Q: The target is the addiction module toxin RelE from Candidatus Staskawiczbacteria: MKILFNKRFDKTFKKMPLKLRIKFYQQIELFQENPTNQQLNNHALSGQYFGYRSIDVSGDVRAIFKETDINTVRFMDIGTHSQLYG

The starting binder is a nanobody: QVQLQESGGGTVQPGGSLKLSCSAAPESSVIPLAMGWFRQAPGQEREFVAGIRLGSGTTYYADSVKGRFTISRDNAMNAVYLQMNSVKAEDTAVYYCAAALSVLGLRAPEDYDYWGQGTQVTVSS

Computed backbone of the complex, before any changes:
Amino acid sequence: MKILFNKRFDKTFKKMPLKLRIKFYQQIELFQENPTNQQLNNHALSGQYFGYRSIDVSGDVRAIFKETDINTVRFMDIGTHSQLYG
Amino acid sequence: QVQLQESGGGTVQPGGSLKLSCSAAPESSVIPLAMGWFRQAPGQEREFVAGIRLGSGTTYYADSVKGRFTISRDNAMNAVYLQMNSVKAEDTAVYYCAAALSVLGLRAPEDYDYWGQGTQVTVSS
Repeated sequence: MKILFNKRFDKTFKKMPLKLRIKFYQQIELFQENPTNQQLNNHALSGQYFGYRSIDVSGDVRAIFKETDINTVRFMDIGTHSQLYG
Repeated sequence: QVQLQESGGGTVQPGGSLKLSCSAAPESSVIPLAMGWFRQAPGQEREFVAGIRLGSGTTYYADSVKGRFTISRDNAMNAVYLQMNSVKAEDTAVYYCAAALSVLGLRAPEDYDYWGQGTQVTVSS
């Protein structure tokens, strides 16, 4: 499974604290091994993010993604609950 | 577009040591999940040398370099290194840095999405 990132995600991610960036990489490794791993809390979103999914990164931080084809996902945004939904 | 930049290539005596470095250009917009080193001698296929997952730090080595080479990453995850110890004439090759958008496989060239220009390592007797 290939993991892609949009430009907005890249810009936000590069500004995040190092500890949070490391945690995101660890969650992505879990995601690639088993996307249904309970530590991810992988679930579908509704409302403004209909058609997208979320995984947990750390604490209140979430990463939003979509499936682009059968073996590729694209991460669209990352942030706290209020930063993504507020 | 990711641009990978290798450095540290050169000439080394048999039994000696050399350290290669690879980093993404500062303007890169891609976040690699893994990085690795391959090498190619004239008339031969590009050969896997070593790889590392950037998140966990899990490392992978070709049997031919186990115990002699060490792949590592810096603490800020800005660069990867290949420490080459006890080098042999057979280690003479162009060494390529590669980056992957997946952490699966990582031992074959097709598992990697971006490549550096290569740096020459020559083990001279």

How does it sit?

A: All structures and binding outcomes here are computed, not measured. Numbering runs sequentially along each chain, with no antibody scheme.

In CDR1, binder I31 rests against target F5, F9, D10, F13 and Y25, and binder L33 against target I3, Y25 and I28. In CDR2, binder R53 forms salt bridges with target E29 and E33, while binder G55 and S56 hydrogen-bond to that same E29. CDR3 reaches target K2, I3, E29 and Q32.

Q: Would mutating binder L to G at position 101 improve the design?

A: No, a setback is predicted. Binder L101 makes a backbone hydrogen bond with target I3, and the variant has no reliable placement. Glycine could keep that bond, so added loop flexibility may be the problem.

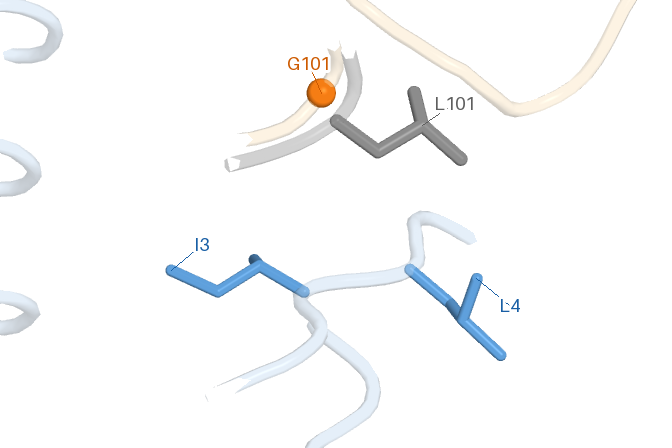
L to G at position 101, with the old side chain gray, the new residue orange, and target I3 and L4 blue. Throughout, dashed lines are the polar contacts of just the one model drawn; the text follows the consensus of the predictions, so the two can differ.

Q: How would you categorise I to M at position 31?

A: Affinity-neutral, as modelled. Methionine keeps target F5 and F13 but drops F9, D10 and Y25. Binder L54 replaces L33 against target Y25, and binder L101 gains a hydrogen bond to target Q32, perhaps balancing the losses. The start remains the running best.

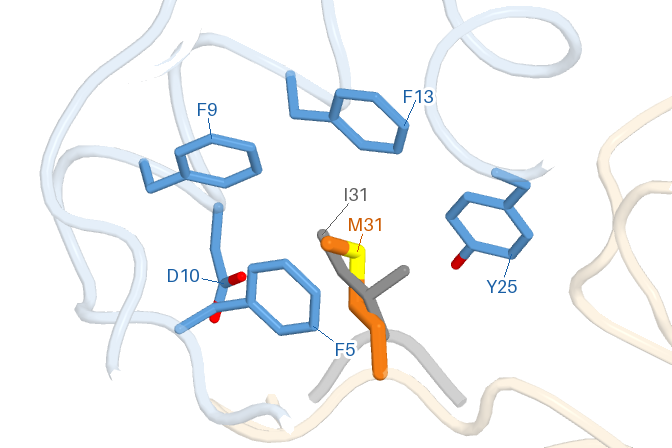
I to M at position 31, with target F5, F9, D10, F13 and Y25.

Q: What does V to L at position 103 do to target engagement?

A: Weaker engagement is expected. Binder V103 fits against target E29 and Q32, its backbone bonding to the latter. With leucine the pose is uncertain, suggesting little room for a longer side chain.

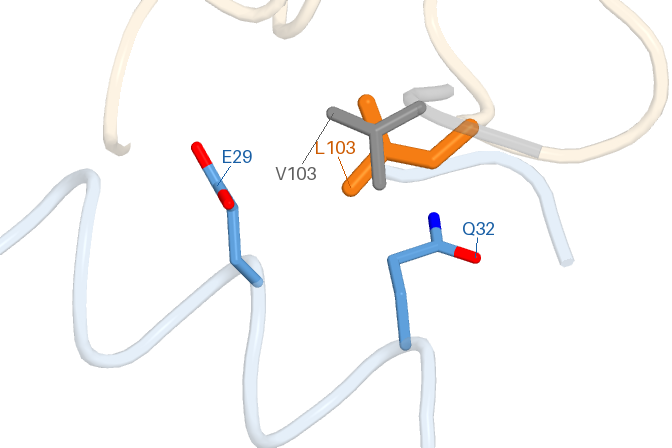
V to L at position 103, with target E29 and Q32.

Q: Would swapping the running best for R to Y at position 53 help?

A: No, it is a computed setback. The variant cannot be placed with confidence, plausibly because neutral tyrosine cannot replace arginine's salt bridges to target E29 and E33.

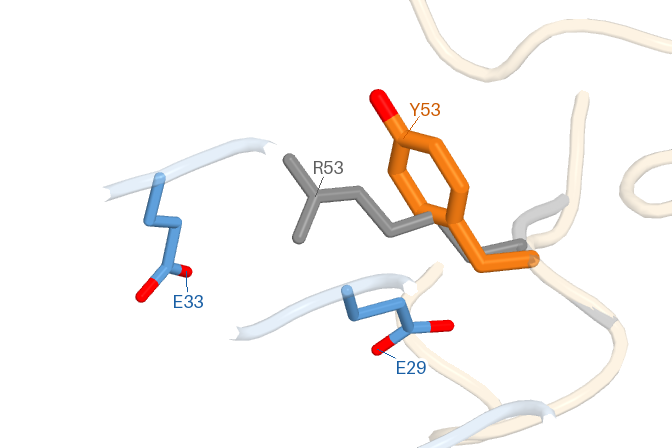
R to Y at position 53, with target E29 and E33.

Q: How does R to H at position 53 classify?

A: Predicted to be affinity-reducing, again without a dependable pose. Histidine is shorter and mostly uncharged, so this acidic patch seems to need arginine's reach and charge.

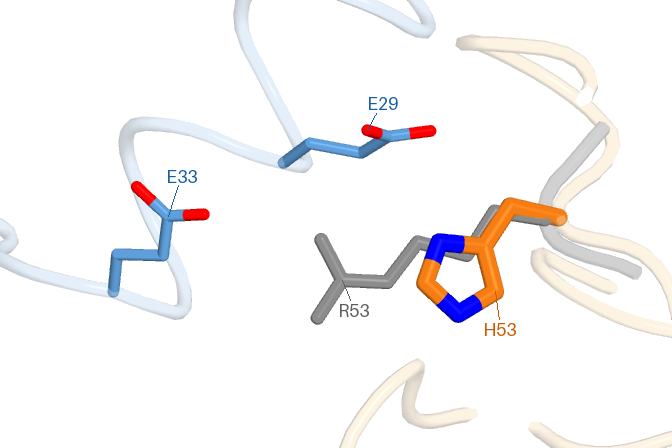
R to H at position 53, with target E29 and E33.

Q: What follows from S to H at position 29?

A: No change in engagement is expected, so serine stays. It only brushes target D10 and K14, and histidine merely grazes target F5, K7 and D10. Neither appears to contribute much.

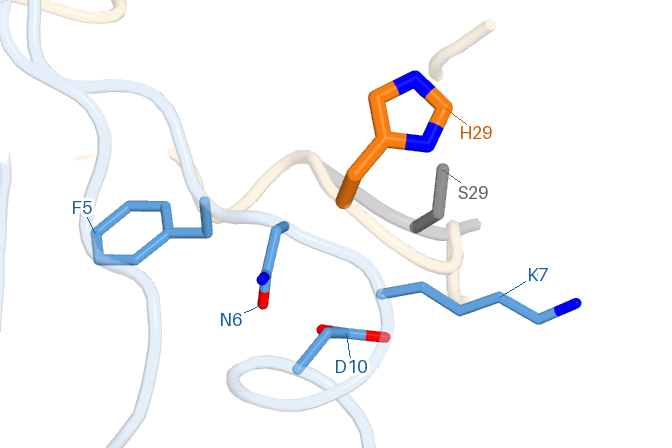
S to H at position 29, the old binder laid onto the new pose, with target F5, N6, K7 and D10.

Q: Would L to V at position 33 improve on the running best?

A: No, a setback is predicted. Leucine nestles among target I3, Y25 and I28. Valine gives no trustworthy pose, perhaps being too short to reach that hydrophobic surface.

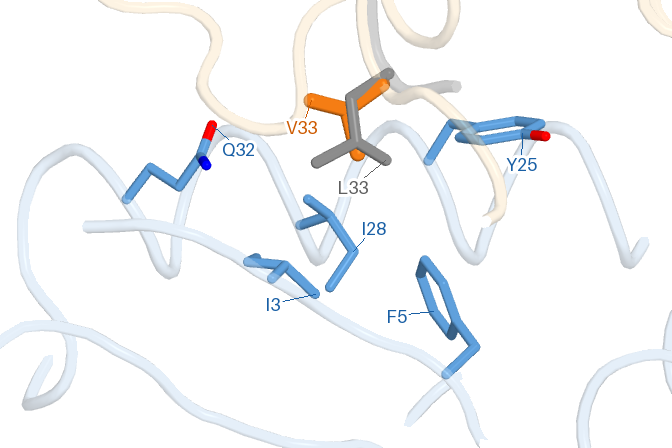
L to V at position 33, with target I3, F5, Y25, I28 and Q32.

Q: Which category fits P to I at position 32?

A: Affinity-enhancing, by prediction, and it becomes the running best. Either residue only skims target Y25, but other contacts shift. The backbones of binder S29 and G55 gain hydrogen bonds to target D10 and Q26, respectively. Binder S28 loses target K14, binder I31 loses target D10, and binder L33 loses target I3. Removing proline's constraint may let CDR1 settle differently.

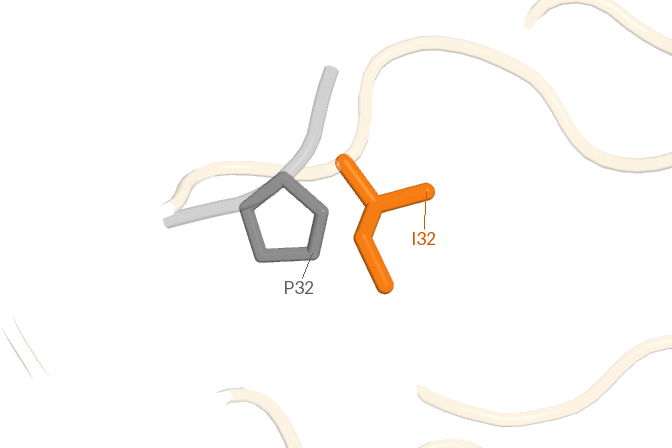
P to I at position 32, with no target residue near enough to draw.

Q: How does S to P at position 102 affect engagement?

A: Far weaker engagement is expected. Serine hydrogen-bonds to target Q32, whereas the variant has no reliable placement. Proline removes both the hydroxyl and the backbone NH, and may distort CDR3.

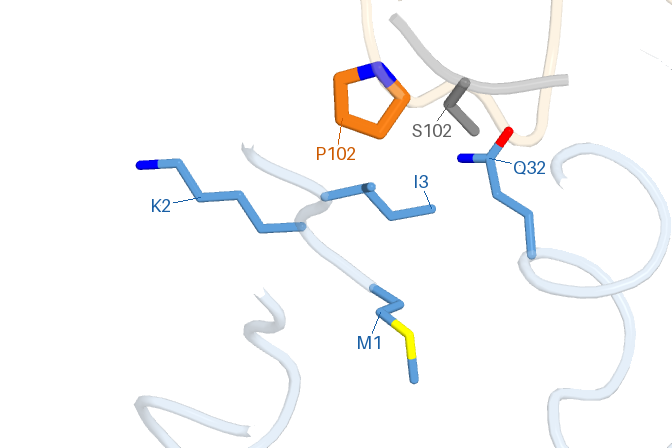
S to P at position 102, with target M1, K2, I3 and Q32.

Q: Would adopting G to K at position 55 be an improvement?

A: No, it is a large predicted setback. Glycine's backbone bonds to target Q26 and E29, and lysine leaves the pose uncertain. So close an approach to the helix may leave no space for a side chain.

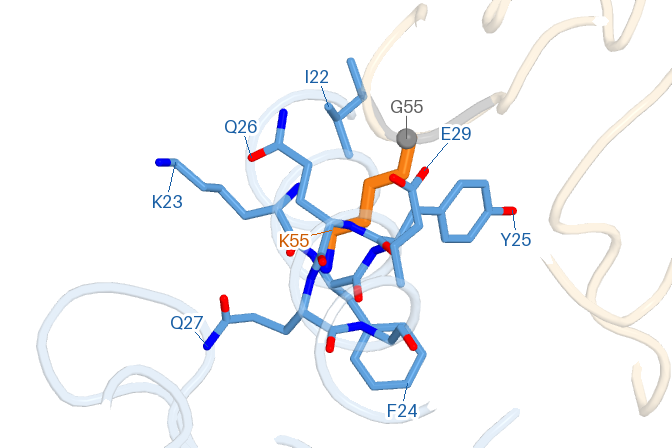
G to K at position 55, the variant laid onto the earlier pose, with target residues I22 through E29.

Q: How would you class G to N at position 55?

A: Strongly affinity-reducing, as computed, with no convincing pose. Asparagine is smaller and often tolerates glycine-like backbone angles, so even modest bulk seems to disrupt this close approach.

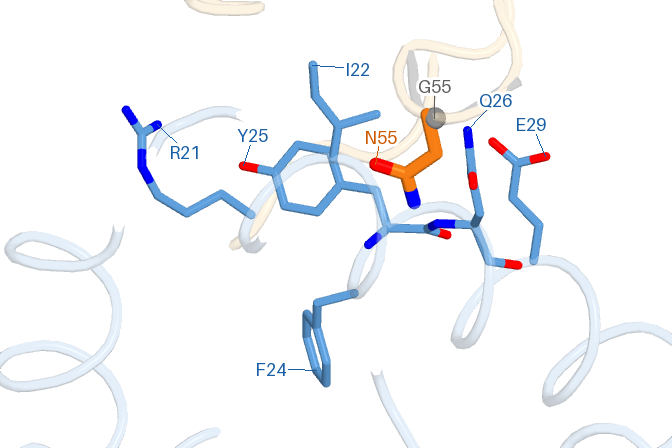
G to N at position 55, the variant laid onto the earlier pose, with target residues including Y25, Q26 and E29.

Q: What is the consequence of L to Y at position 54?

A: Weaker engagement is predicted. Leucine lightly contacts target Y25 and E29, and tyrosine only the latter. Binder G55 also loses its bond to target Q26, so the ring may nudge CDR2 out of position.

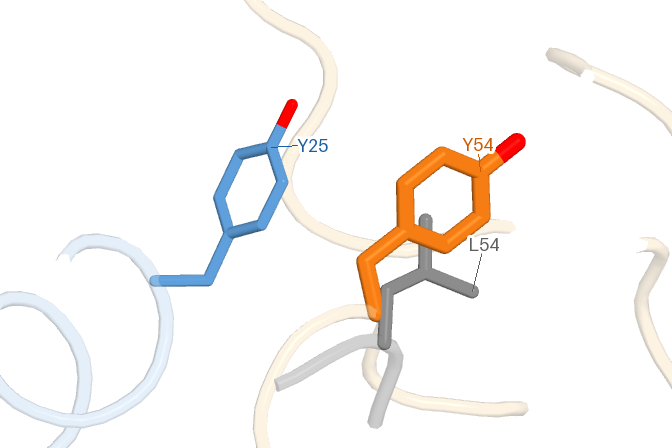
L to Y at position 54, with target Y25.

Q: With binder I32 in place, would I to M at position 31 improve the running best?

A: Yes, an improvement is predicted, and it is carried forward. Methionine keeps isoleucine's contacts with target F5, F13 and Y25 and adds F24. Binder L104 gains contact with target E33, while binder S102 loses its bond to target Q32. This mutation was neutral beside proline, so the altered loop may let the flexible side chain reach further among the aromatic rings.

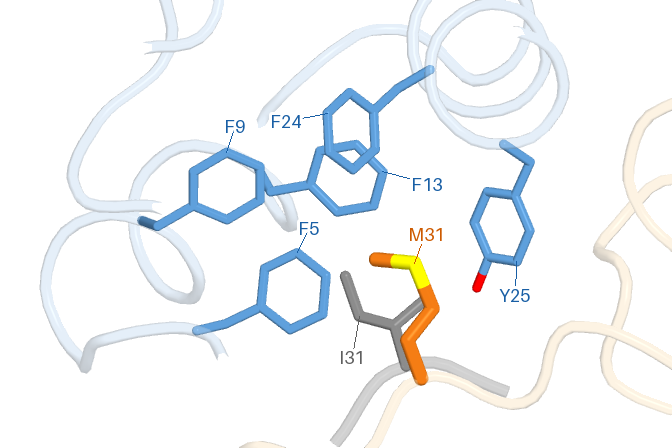
I to M at position 31, with target F5, F9, F13, F24 and Y25.

Q: Where does Y to G at position 114 fall?

A: It is modelled as affinity-enhancing and joins the running best. Neither residue makes lasting contact with the target, so the contacts do not explain the gain.

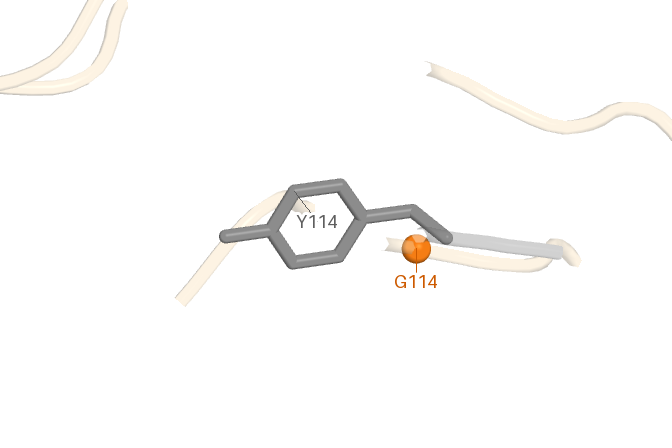
Y to G at position 114, with no target residue near enough to draw.

Q: What happens to engagement with S to T at position 56?

A: It is expected to weaken. Threonine keeps serine's hydrogen bonding to target E29 and also leans against that residue, so the contacts offer no clear explanation.

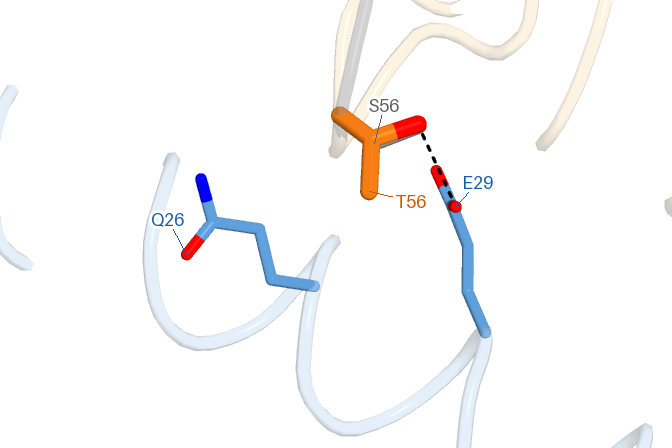
S to T at position 56, with target Q26 and E29.

Q: Would switching to S to N at position 56 help?

A: No, a large setback is predicted. Asparagine still bonds to target E29, but the backbone bond disappears, and binder L33 loses target Y25. Both replacements are larger than serine, hinting at a size limit.

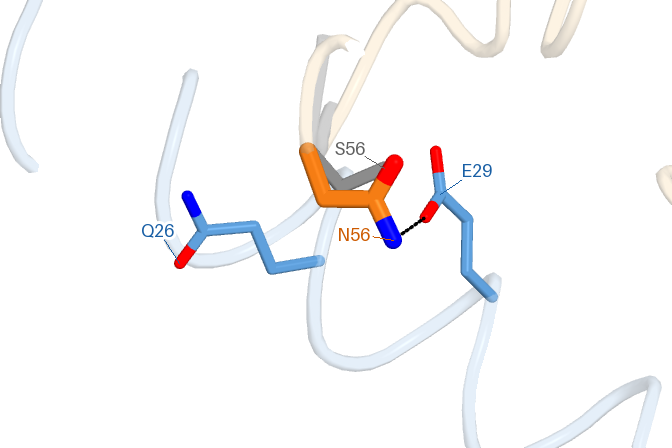
S to N at position 56, with target Q26 and E29.

Q: How would you categorise G to I at position 55?

A: Strongly affinity-reducing, by prediction. Glycine's bonds to target Q26 and E29 give way to an uncertain pose. Charged, polar and hydrophobic replacements fare alike, pointing to space or backbone shape as the constraint.

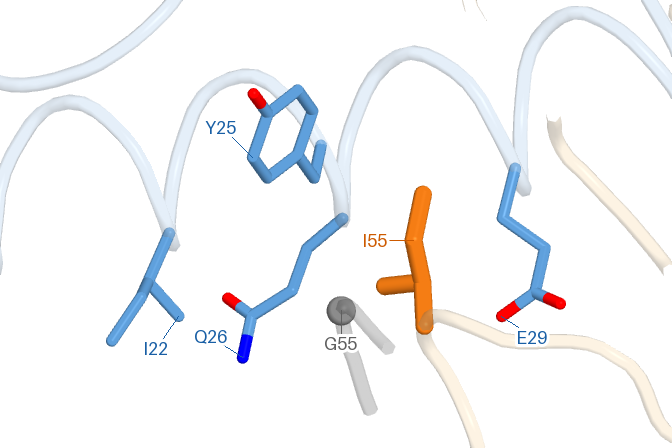
G to I at position 55, with target I22, Y25, Q26 and E29.

Q: Which design is best overall?

A: The one combining P to I at position 32, I to M at position 31 and Y to G at position 114. It is predicted to be far better than the start, with moderate confidence in its interface.

Its sequence is: QVQLQESGGGTVQPGGSLKLSCSAAPESSVMILAMGWFRQAPGQEREFVAGIRLGSGTTYYADSVKGRFTISRDNAMNAVYLQMNSVKAEDTAVYYCAAALSVLGLRAPEDYDGWGQGTQVTVSS

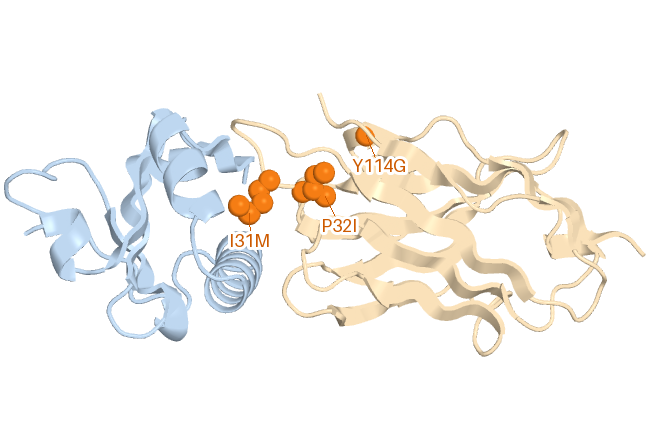
The final complex, with the target pale blue, the binder pale orange, and side chains that differ from the start as orange spheres.

Q: What does this target want from a binder?

A: The predictions favor hydrophobic side chains around target Y25 and its aromatic neighbours. Binder M31 reaches target F5, F13, F24 and Y25, an advantage seen once isoleucine replaces proline at position 32. Leucines at 33 and 54 also cover target Y25, as does the untested framework M77.

At target E29 and E33, they favor a long, positive side chain, binder R53, with small G55 and S56 bringing the binder's backbone close to the helix. In CDR3, they favor L101 and V103, whose backbones bond to target Q32, with serine between them and, for unclear reasons, glycine at 114.

They argue against removing the charge at binder position 53, shrinking 33 or 101, and enlarging 54, 56 or 103. The heaviest predicted penalties come from proline at 102, asparagine at 56 and every side chain tried at 55.